# Minibinder mutants against a hydrogenase maturation protease

Target, a hydrogenase maturation protease from Synechococcales: MQYGLPLLIGLGNRLRSDDGAGVRLAEAIEAQGSGLEVLICHQLTPDLAEPISRASAVLFMDAWFAASGKSEDQASSPALLPPQLHPLEASASGDPSGHALTPAQLLALSRALYGSCPPAWQLLIPGEQWKVGEQLSAQTTAACREALPLVLAWGARHA

Starting binder, 63 residues: MTRRERLEDAQRRIVTLAAILRIIKAFMRLGPSEGSARIGERTLARLREIMRRLLEEEARLGG

The predicted pose of the binder on its target:
């Protein structure tokens, strides 16, 4: 029987504009004292498998490039997609190039080391600016405001 | 579980663990910091021990 708190993991680089969105949202939630355990990191590391194994549920919050991803989208300034919250399955699959662990790989590691992993979710926050800078773009700021109640509702459901 | 089901389960776990080992080795080589190698070495040691036990279990179940 698992009795851990829901765990939020905010990912990103706060010094790279919208790449800090997951970190900023995690900080805002932590400041509310919502009964959620919050971790903030630039990249996922293998030692995170241990706190993940103890959590009742885990939510990874990260920015992503939300345009269609293609260069032709830059010629028209499309609106960013809304923030996306979806379930995430453990998987050892993925690029072996080793840039960083993915959330799915970290879940697979948690299962391998500790015998199980909690239910997991990923929140993707749309970003459009990635240059050096500490401020989120206006669209990404709005996306974070939209995401906040989704995360709080998620936390309440998994408490 | 039947013996055959236990063997197939062990074999699936071995394949998965081999993939995870490759991921951790890549993380150690290309990771973001010097601390990455230390964390990776500890993780790798634990995973290798788990793999050793799985291979012994597979051998017992396969005859």
């Amino acid at each position: 029987m698992q009795y851990g708190l829901p765990l939020l993991i905010g990912l990103g680089n706060r010094l790279r504009s919208d790449d800090g969105a997951g970190v900023r949202l995690a900080e805002a939630i932590e400041a509310q004292g919502s009964g959620l355990e919050v971790l903030i990191c630039h990249q996922l590391t293998p030692d995170l498998a241990e706190p993940i194994s103890r959590a009742s549920a885990v939510l990874f919050m990260d920015a992503w490039f939300a345009a269609s991803g293609k260069s032709e989208d830059q010629a028209s300034s499309p609106a960013l997609l809304p923030p996306q919250l979806h379930p995430l399955e453990a998987s050892a699959s993925g690029d072996p190039s080793g840039h960083a662990l993915t959330p799915a790989q970290l879940l697979a590691l948690s299962r391998a080391l500790y015998g199980s992993c909690p239910p997991a979710w990923q929140l993707l926050i749309p970003g459009e600016q990635w240059k050096v800078g500490e401020q989120l773009s206006a669209q990404t700021t709005a996306a974070c405001r939209e995401a906040l109640p989704l995360v709080l509702a998620w936390g309440a459901r998994h408490a | 579980m039947t013996r055959r089901e236990r063997l197939e389960d062990a074999q699936r776990r071995i394949v998965t663990l081999a993939a995870i080992l490759r991921i951790i080795k890549a993380f150690m080589r290309l990771g973001p910091s010097e601390g990455s190698a230390r964390i990776g070495e500890r993780t790798l040691a634990r995973l290798r021990e788990i793999m050793r036990r799985l291979l012994e279990e597979e051998a017992r179940l396969g005859g």

The site is largely nonpolar. The target's Ala108, Leu109, Ala112 and Leu113 form a helical patch, flanked by Gln105, Tyr114 and the loop residue Ala92. The site also includes Thr45, Pro46 and Asp47, and a loop carrying Pro96 and His99. The binder meets it mainly through Ile20, Ile23, Ile24 and Phe27 on helix 1 and Ile39, Thr43, Arg46, Leu47 and Ile50 on helix 2.

All structures and binding outcomes here are computed, and none has been measured. Each mutant is built on the working design, the best sequence up to that point.

## 1. T16Y and F27L

Once T16Y and F27L are introduced, the binder is predicted to hold the target far more loosely. On helix 1, Thr16 only grazes the target's Ala92, while Phe27 rests on its Thr45 and Pro46. The mutant has no reliable pose. Crowding by tyrosine and loss of the aromatic ring at 27 are both plausible causes, and the pair is dropped.

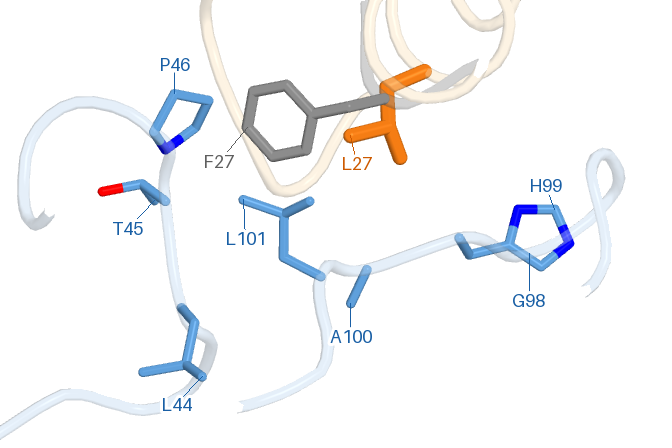
F27L near the target's Thr45, Pro46 and His99, with the old side chain gray, the new one orange and target residues blue. Only one of the repeated predictions is pictured each time, with dashes for its possible hydrogen bonds; only those that persist from model to model count as bonds in the text.

## 2. F27N and P32L

F27N with P32L probably impairs binding, and the predicted loss is large. Polar asparagine replaces the ring covering the target's Thr45 and Pro46, while leucine replaces a loop proline touching the target's Gln43. The binder cannot be placed with confidence, so poorer packing cannot be told apart from a disturbed loop. Neither mutation is kept.

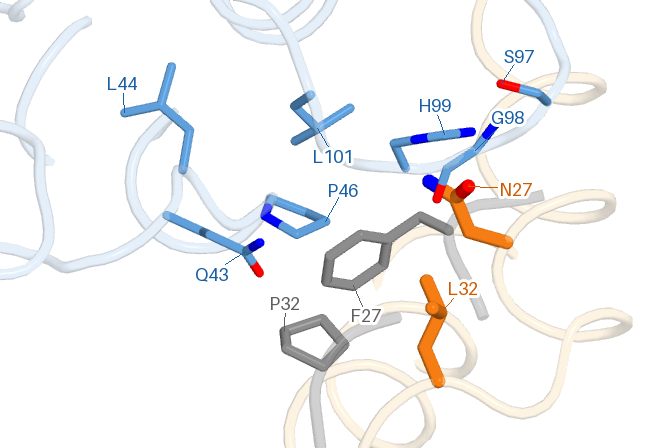
F27N and P32L, overlaid on the earlier design's pose, near the target's Gln43, Pro46 and His99.

## 3. I24W and I39R

The mutations modeled here are I24W and I39R, and they appear to impair binding severely. The binder's Ile24 lies against the target's Pro46 and Leu109, and Ile39 against Pro46 and Asp47. No dependable pose emerges after the change. Tryptophan may be too bulky, or arginine's charge poorly accommodated despite the nearby aspartate. The starting sequence stays.

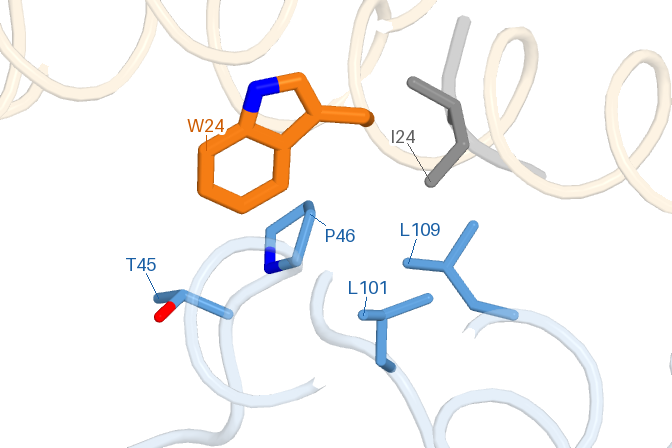
I24W beside the target's Pro46, Leu101 and Leu109.

## 4. I20L and I50V

Against the working design, the I20L and I50V mutant wins on predicted affinity by a wide margin. On helix 1, Leu20 meets the target's Ala92, Ala108 and Leu109, just as isoleucine does. On helix 2, position 50 gives up the target's Leu113 and only brushes Ala112. The binder's Ile24 also loses contact with Leu109.

These contacts do not explain the gain. Leucine favors helices more than isoleucine and may fit the patch better, but neither mutation is tested alone. Both enter the working design.

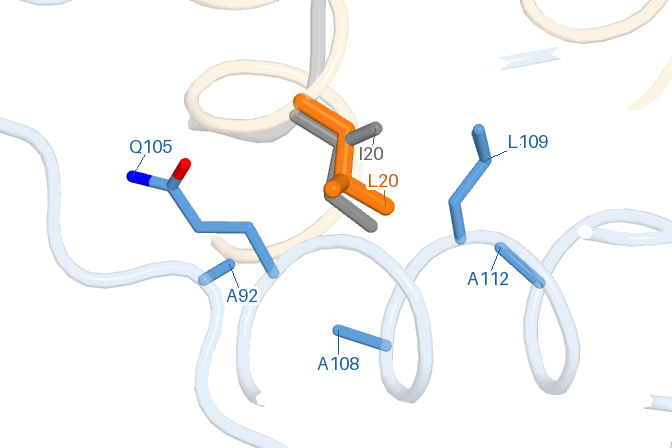
I20L beside the target's Ala92, Ala108 and Leu109.

## 5. L20Y

With L20Y in place, the binder is expected to bind far more weakly. Tyr20 keeps leucine's partners and adds the target's Gln105, hydrogen bonding to its backbone. However, the pose shifts: the binder's Leu17 and Phe27 gain contacts, while Ile23 leaves Gln105 and Ile39 leaves the target's Pro46 and Asp47. Accommodating the hydroxyl-bearing ring may cost more elsewhere than the new bond returns. Leu20 stays.

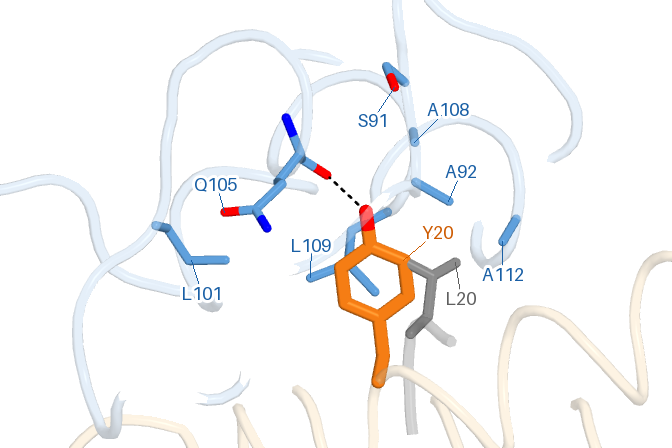
L20Y among the target's Ala92, Gln105, Ala108 and Leu109.

## 6. L47N

L47N probably weakens binding, with a large computed drop. Leu47 on helix 2 sits against the target's Leu109 and Leu113, and the asparagine mutant yields no trustworthy pose. A short polar amide is presumably a poor partner for leucine side chains, which offer it no hydrogen bonds. Leu47 is retained.

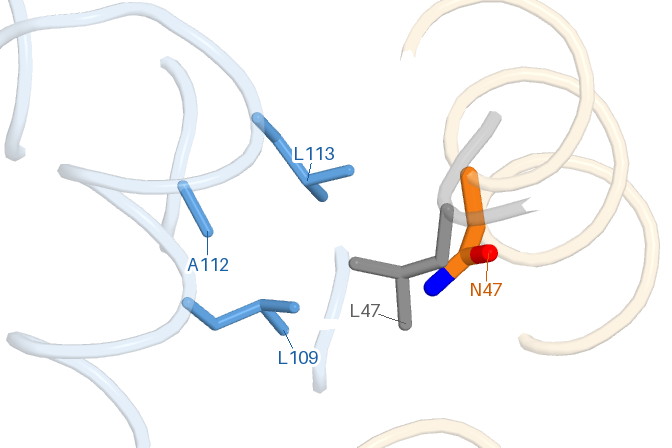
L47N facing the target's Leu109, Ala112 and Leu113.

## 7. I39Q

This model carries I39Q, which appears to leave binding essentially unaffected. On helix 2, Gln39 preserves isoleucine's packing against the target's Pro46 and Asp47 and adds hydrogen bonds to Thr45 and Asp47. The binder's Arg42 also gains a salt bridge to Asp47. These polar contacts may only repay the cost of displacing water. The working design keeps Ile39.

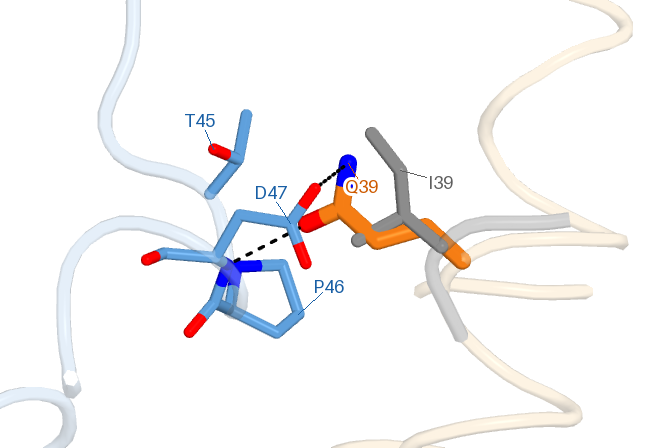
I39Q beside the target's Thr45, Pro46 and Asp47.

## 8. T16F

Compared with the working design, T16F loses heavily on predicted affinity. Where threonine hardly reaches the target's Ala92, Phe16 covers Ala92, Ala108 and Ala112. The binder shifts and picks up other contacts, but its Leu20 loses Ala92 and Ala108 and its Ile23 loses Gln105. The ring seems to compete for surface that Leu20 already serves. Thr16 stays.

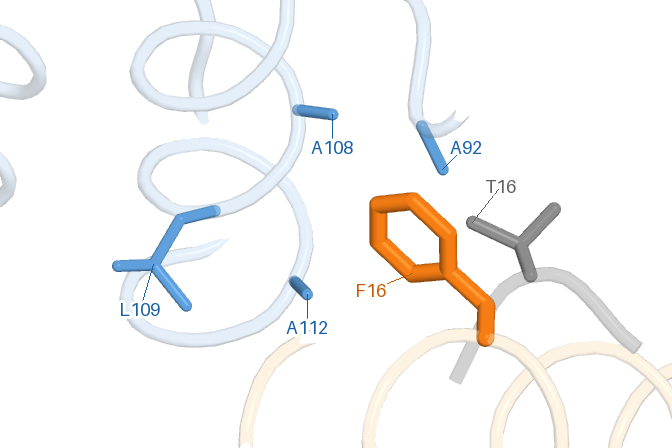
T16F near the target's Ala92, Ala108 and Ala112.

## 9. F27G

Once F27G is made, the binder is predicted to bind more loosely. Glycine has no side chain to cover the target's Thr45 and Pro46, and it may also destabilize helix 1. The pose moves, forming some new contacts but breaking others, including the hydrogen bond from the binder's Arg46 to the target's Tyr114. The mutation is set aside.

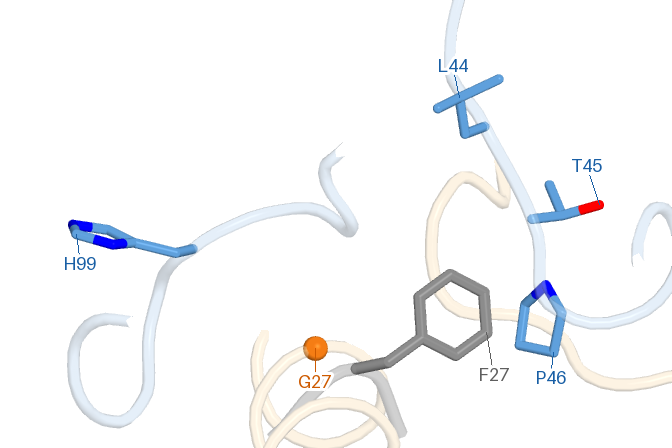
F27G near the target's Leu44, Thr45, Pro46 and His99.

## 10. L47K

L47K is predicted to impair binding greatly. Lysine brings a charge to the helix 2 position that packs against the target's Leu109 and Leu113, and no convincing complex results. Together with L47N, this suggests that the position needs a nonpolar side chain. Leu47 remains.

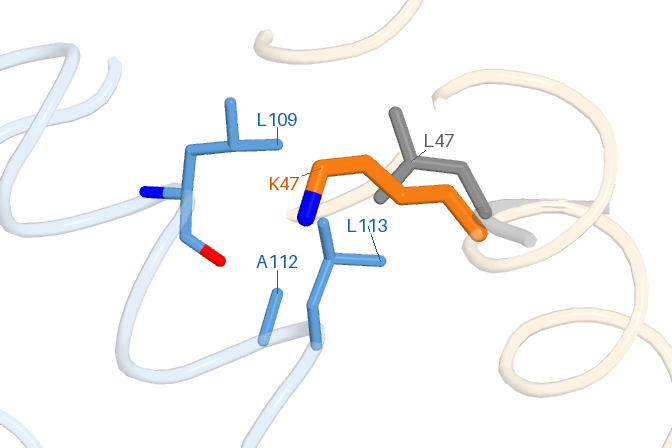
L47K, overlaid on the earlier design's pose, facing the target's Leu109, Ala112 and Leu113.

## 11. L20M and I24Y

Modeled together, L20M and I24Y appear to weaken binding sharply. In the working design, Leu20 fits against the target's Ala92, Ala108 and Leu109, and Ile24 against Pro46. The mutant's placement is too uncertain to read contacts from. As in mutant 3, an aromatic residue at 24 may crowd the interface, though the flexible methionine could also contribute. Both are discarded.

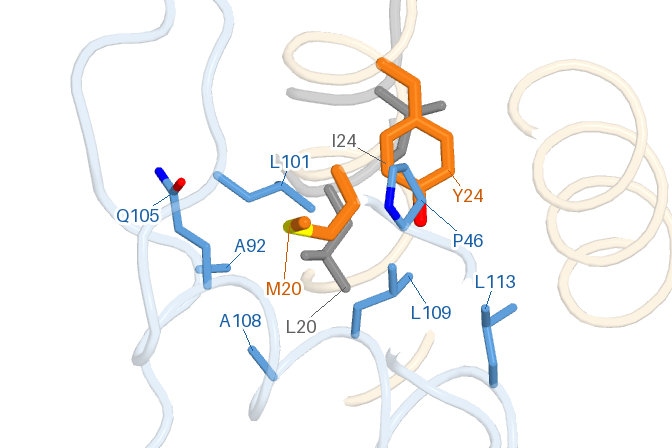
L20M and I24Y near the target's Pro46, Ala92, Ala108 and Leu109.

## 12. L20Y and G31R

Against the working design, L20Y with G31R falls far behind on computed affinity. Tyrosine again replaces the leucine on the nonpolar patch, while arginine replaces a loop glycine that skims the target's His99. No reliable pose is found. L20Y alone is damaging enough to account for this, so the effect of G31R remains unknown. Neither is kept.

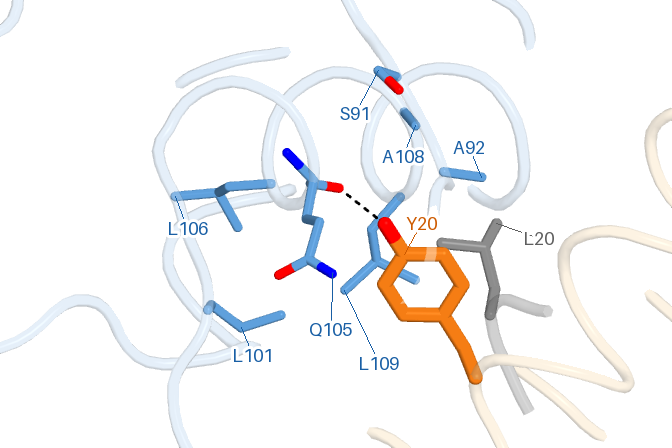
L20Y beside the target's Ala92, Gln105, Ala108 and Leu109.

## 13. F27W

With F27W introduced, the binder is predicted to hold the target more tightly. Trp27 on helix 1 lies against the target's Thr45 and Pro46, as phenylalanine does. Aromatic faces pack well against proline, and the broader indole plausibly covers this surface more fully. F27W joins I20L and I50V in the working design.

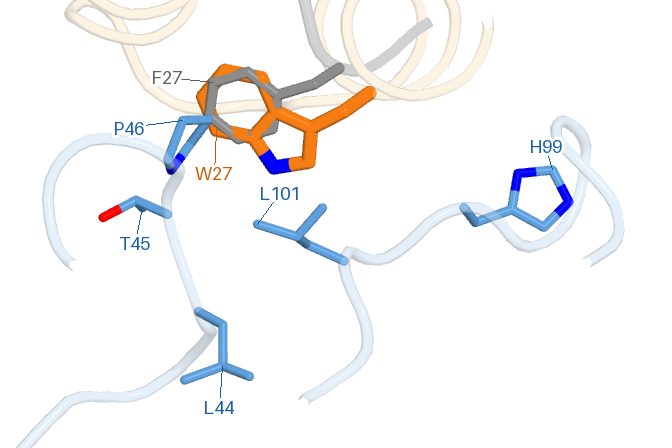
F27W beside the target's Thr45, Pro46 and His99.

## 14. L20P and R46E

L20P with R46E probably harms binding, by a large modeled margin. Pro20 exchanges leucine's partners for the target's Ala112 and is likely to distort helix 1. On helix 2, Arg46 packs against the target's Leu113 and Tyr114 and hydrogen bonds to the latter, whereas Glu46 scarcely reaches either. New contacts from the binder's Leu17 and Arg22 do not compensate, and the pair is dropped.

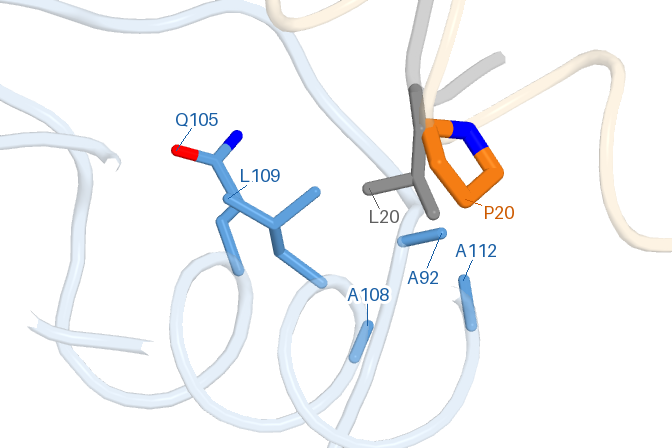
L20P near the target's Ala92, Ala108, Leu109 and Ala112.

## 15. E34A and R46A

The pair modeled here is E34A and R46A, and it appears to leave binding about the same. The binder's loop position 34 has no lasting target contact in either form. Ala46 loses arginine's contact with the target's Tyr114, hydrogen bond included, and only grazes Leu113. Unless E34A masks a loss, Arg46 contributes little, which hints that proline is the main problem in mutant 14. The working design is unchanged.

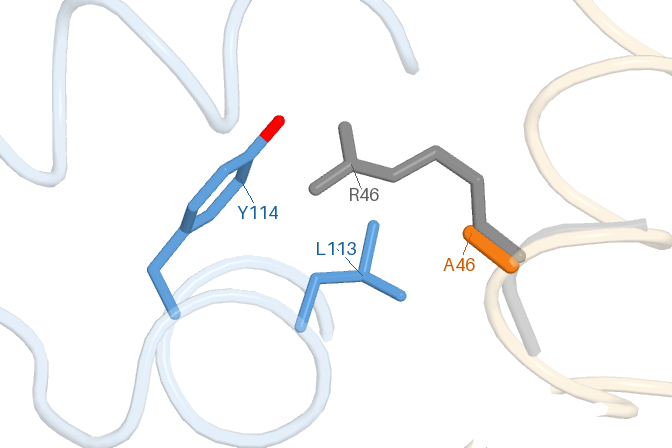
R46A beside the target's Leu113 and Tyr114.

## 16. L20E and I23Y

Relative to the working design, the L20E and I23Y mutant loses badly on predicted affinity. Glutamate puts a charge where Leu20 meets the nonpolar patch, and tyrosine adds bulk where Ile23 meets the target's Ala92 and Gln105. Either could disrupt the docking of helix 1, but there is no credible pose to examine. Neither is carried forward.

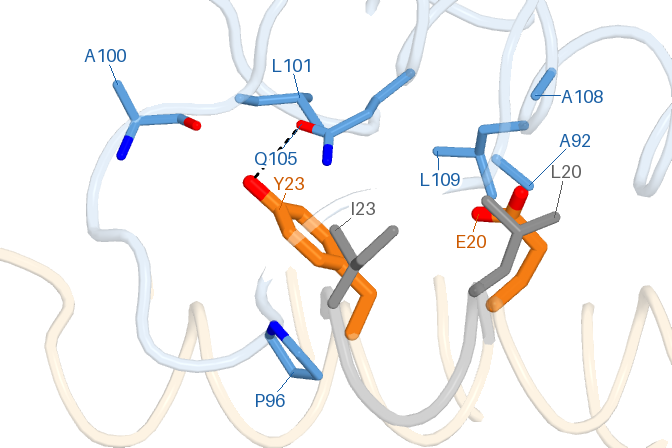
I23Y and L20E near the target's Ala92, Pro96, Gln105 and Leu109.

## 17. T16M and W27A

After T16M and W27A, the binder is expected to bind much more loosely. Met16 trades threonine's faint contact with the target's Ala92 for packing against Ala108. Ala27 gives up the target's Thr45 and Pro46 and merely brushes Gly98. Losing the ring is a likely cause, consistent with F27G, although added bulk at 16 may hurt too. Both are rejected.

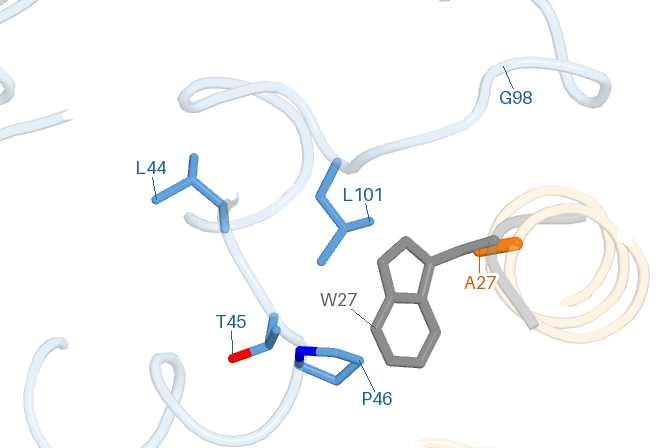
W27A near the target's Thr45, Pro46 and Gly98.

## 18. L20F and R46H

Against the working design, L20F with R46H roughly ties on predicted affinity. Phe20 keeps leucine's partners and adds the target's Gln105, while His46 reproduces arginine's contacts with Leu113 and Tyr114. The binder's Arg13 and Thr16 gain contacts as its Ile23 and Thr43 lose some. A ring therefore seems tolerable at 20, suggesting that tyrosine's difficulty lies in its hydroxyl, although those mutants also differ elsewhere. The pair is not adopted.

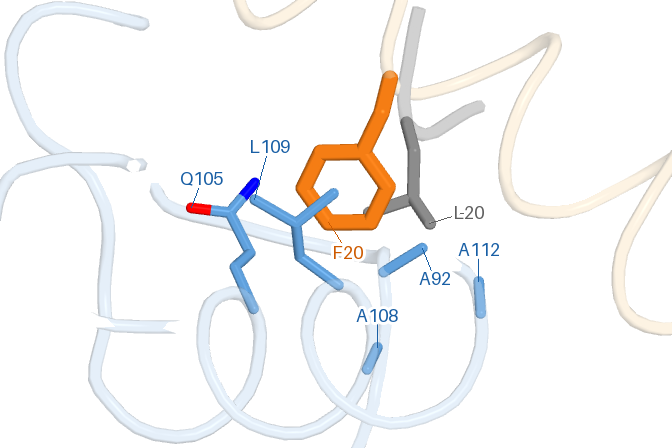
L20F among the target's Ala92, Gln105, Ala108 and Leu109.

## The final design and what the target favors

The best design is mutant 13, which carries I20L, F27W and I50V. Its interface is modeled with confidence, and it is predicted to bind far better than the start.

Final sequence: MTRRERLEDAQRRIVTLAALLRIIKAWMRLGPSEGSARIGERTLARLREVMRRLLEEEARLGG

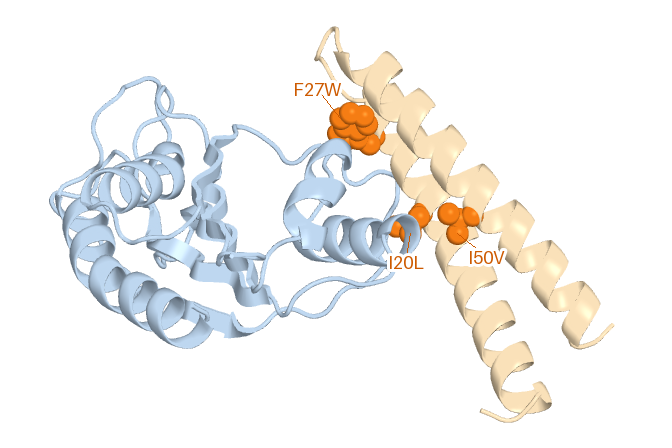
The whole final complex, with the target pale blue, the binder pale orange and the side chains that differ from the start as orange spheres.

The predictions favor a nonpolar binder face built around positions 20, 27 and 47. Leucine at 20 suits the target's Ala92, Ala108 and Leu109, with phenylalanine a possible alternative. Position 27 does best with a broad aromatic ring, especially tryptophan, over the target's Thr45 and Pro46. Leucine at 47 suits the target's Leu109 and Leu113. Isoleucine is the safer choice at binder positions 23 and 24, though that evidence comes only from paired mutations. Positions 39 and 46 appear more permissive, and hydrogen bonds there bring no clear predicted benefit.

The predictions disfavor polar or charged residues at 47, small residues at 27, large rings at 16, and tyrosine at 20, probably along with proline and glutamate. Extra contacts are a poor trade in these models when they push the binder out of its existing packing.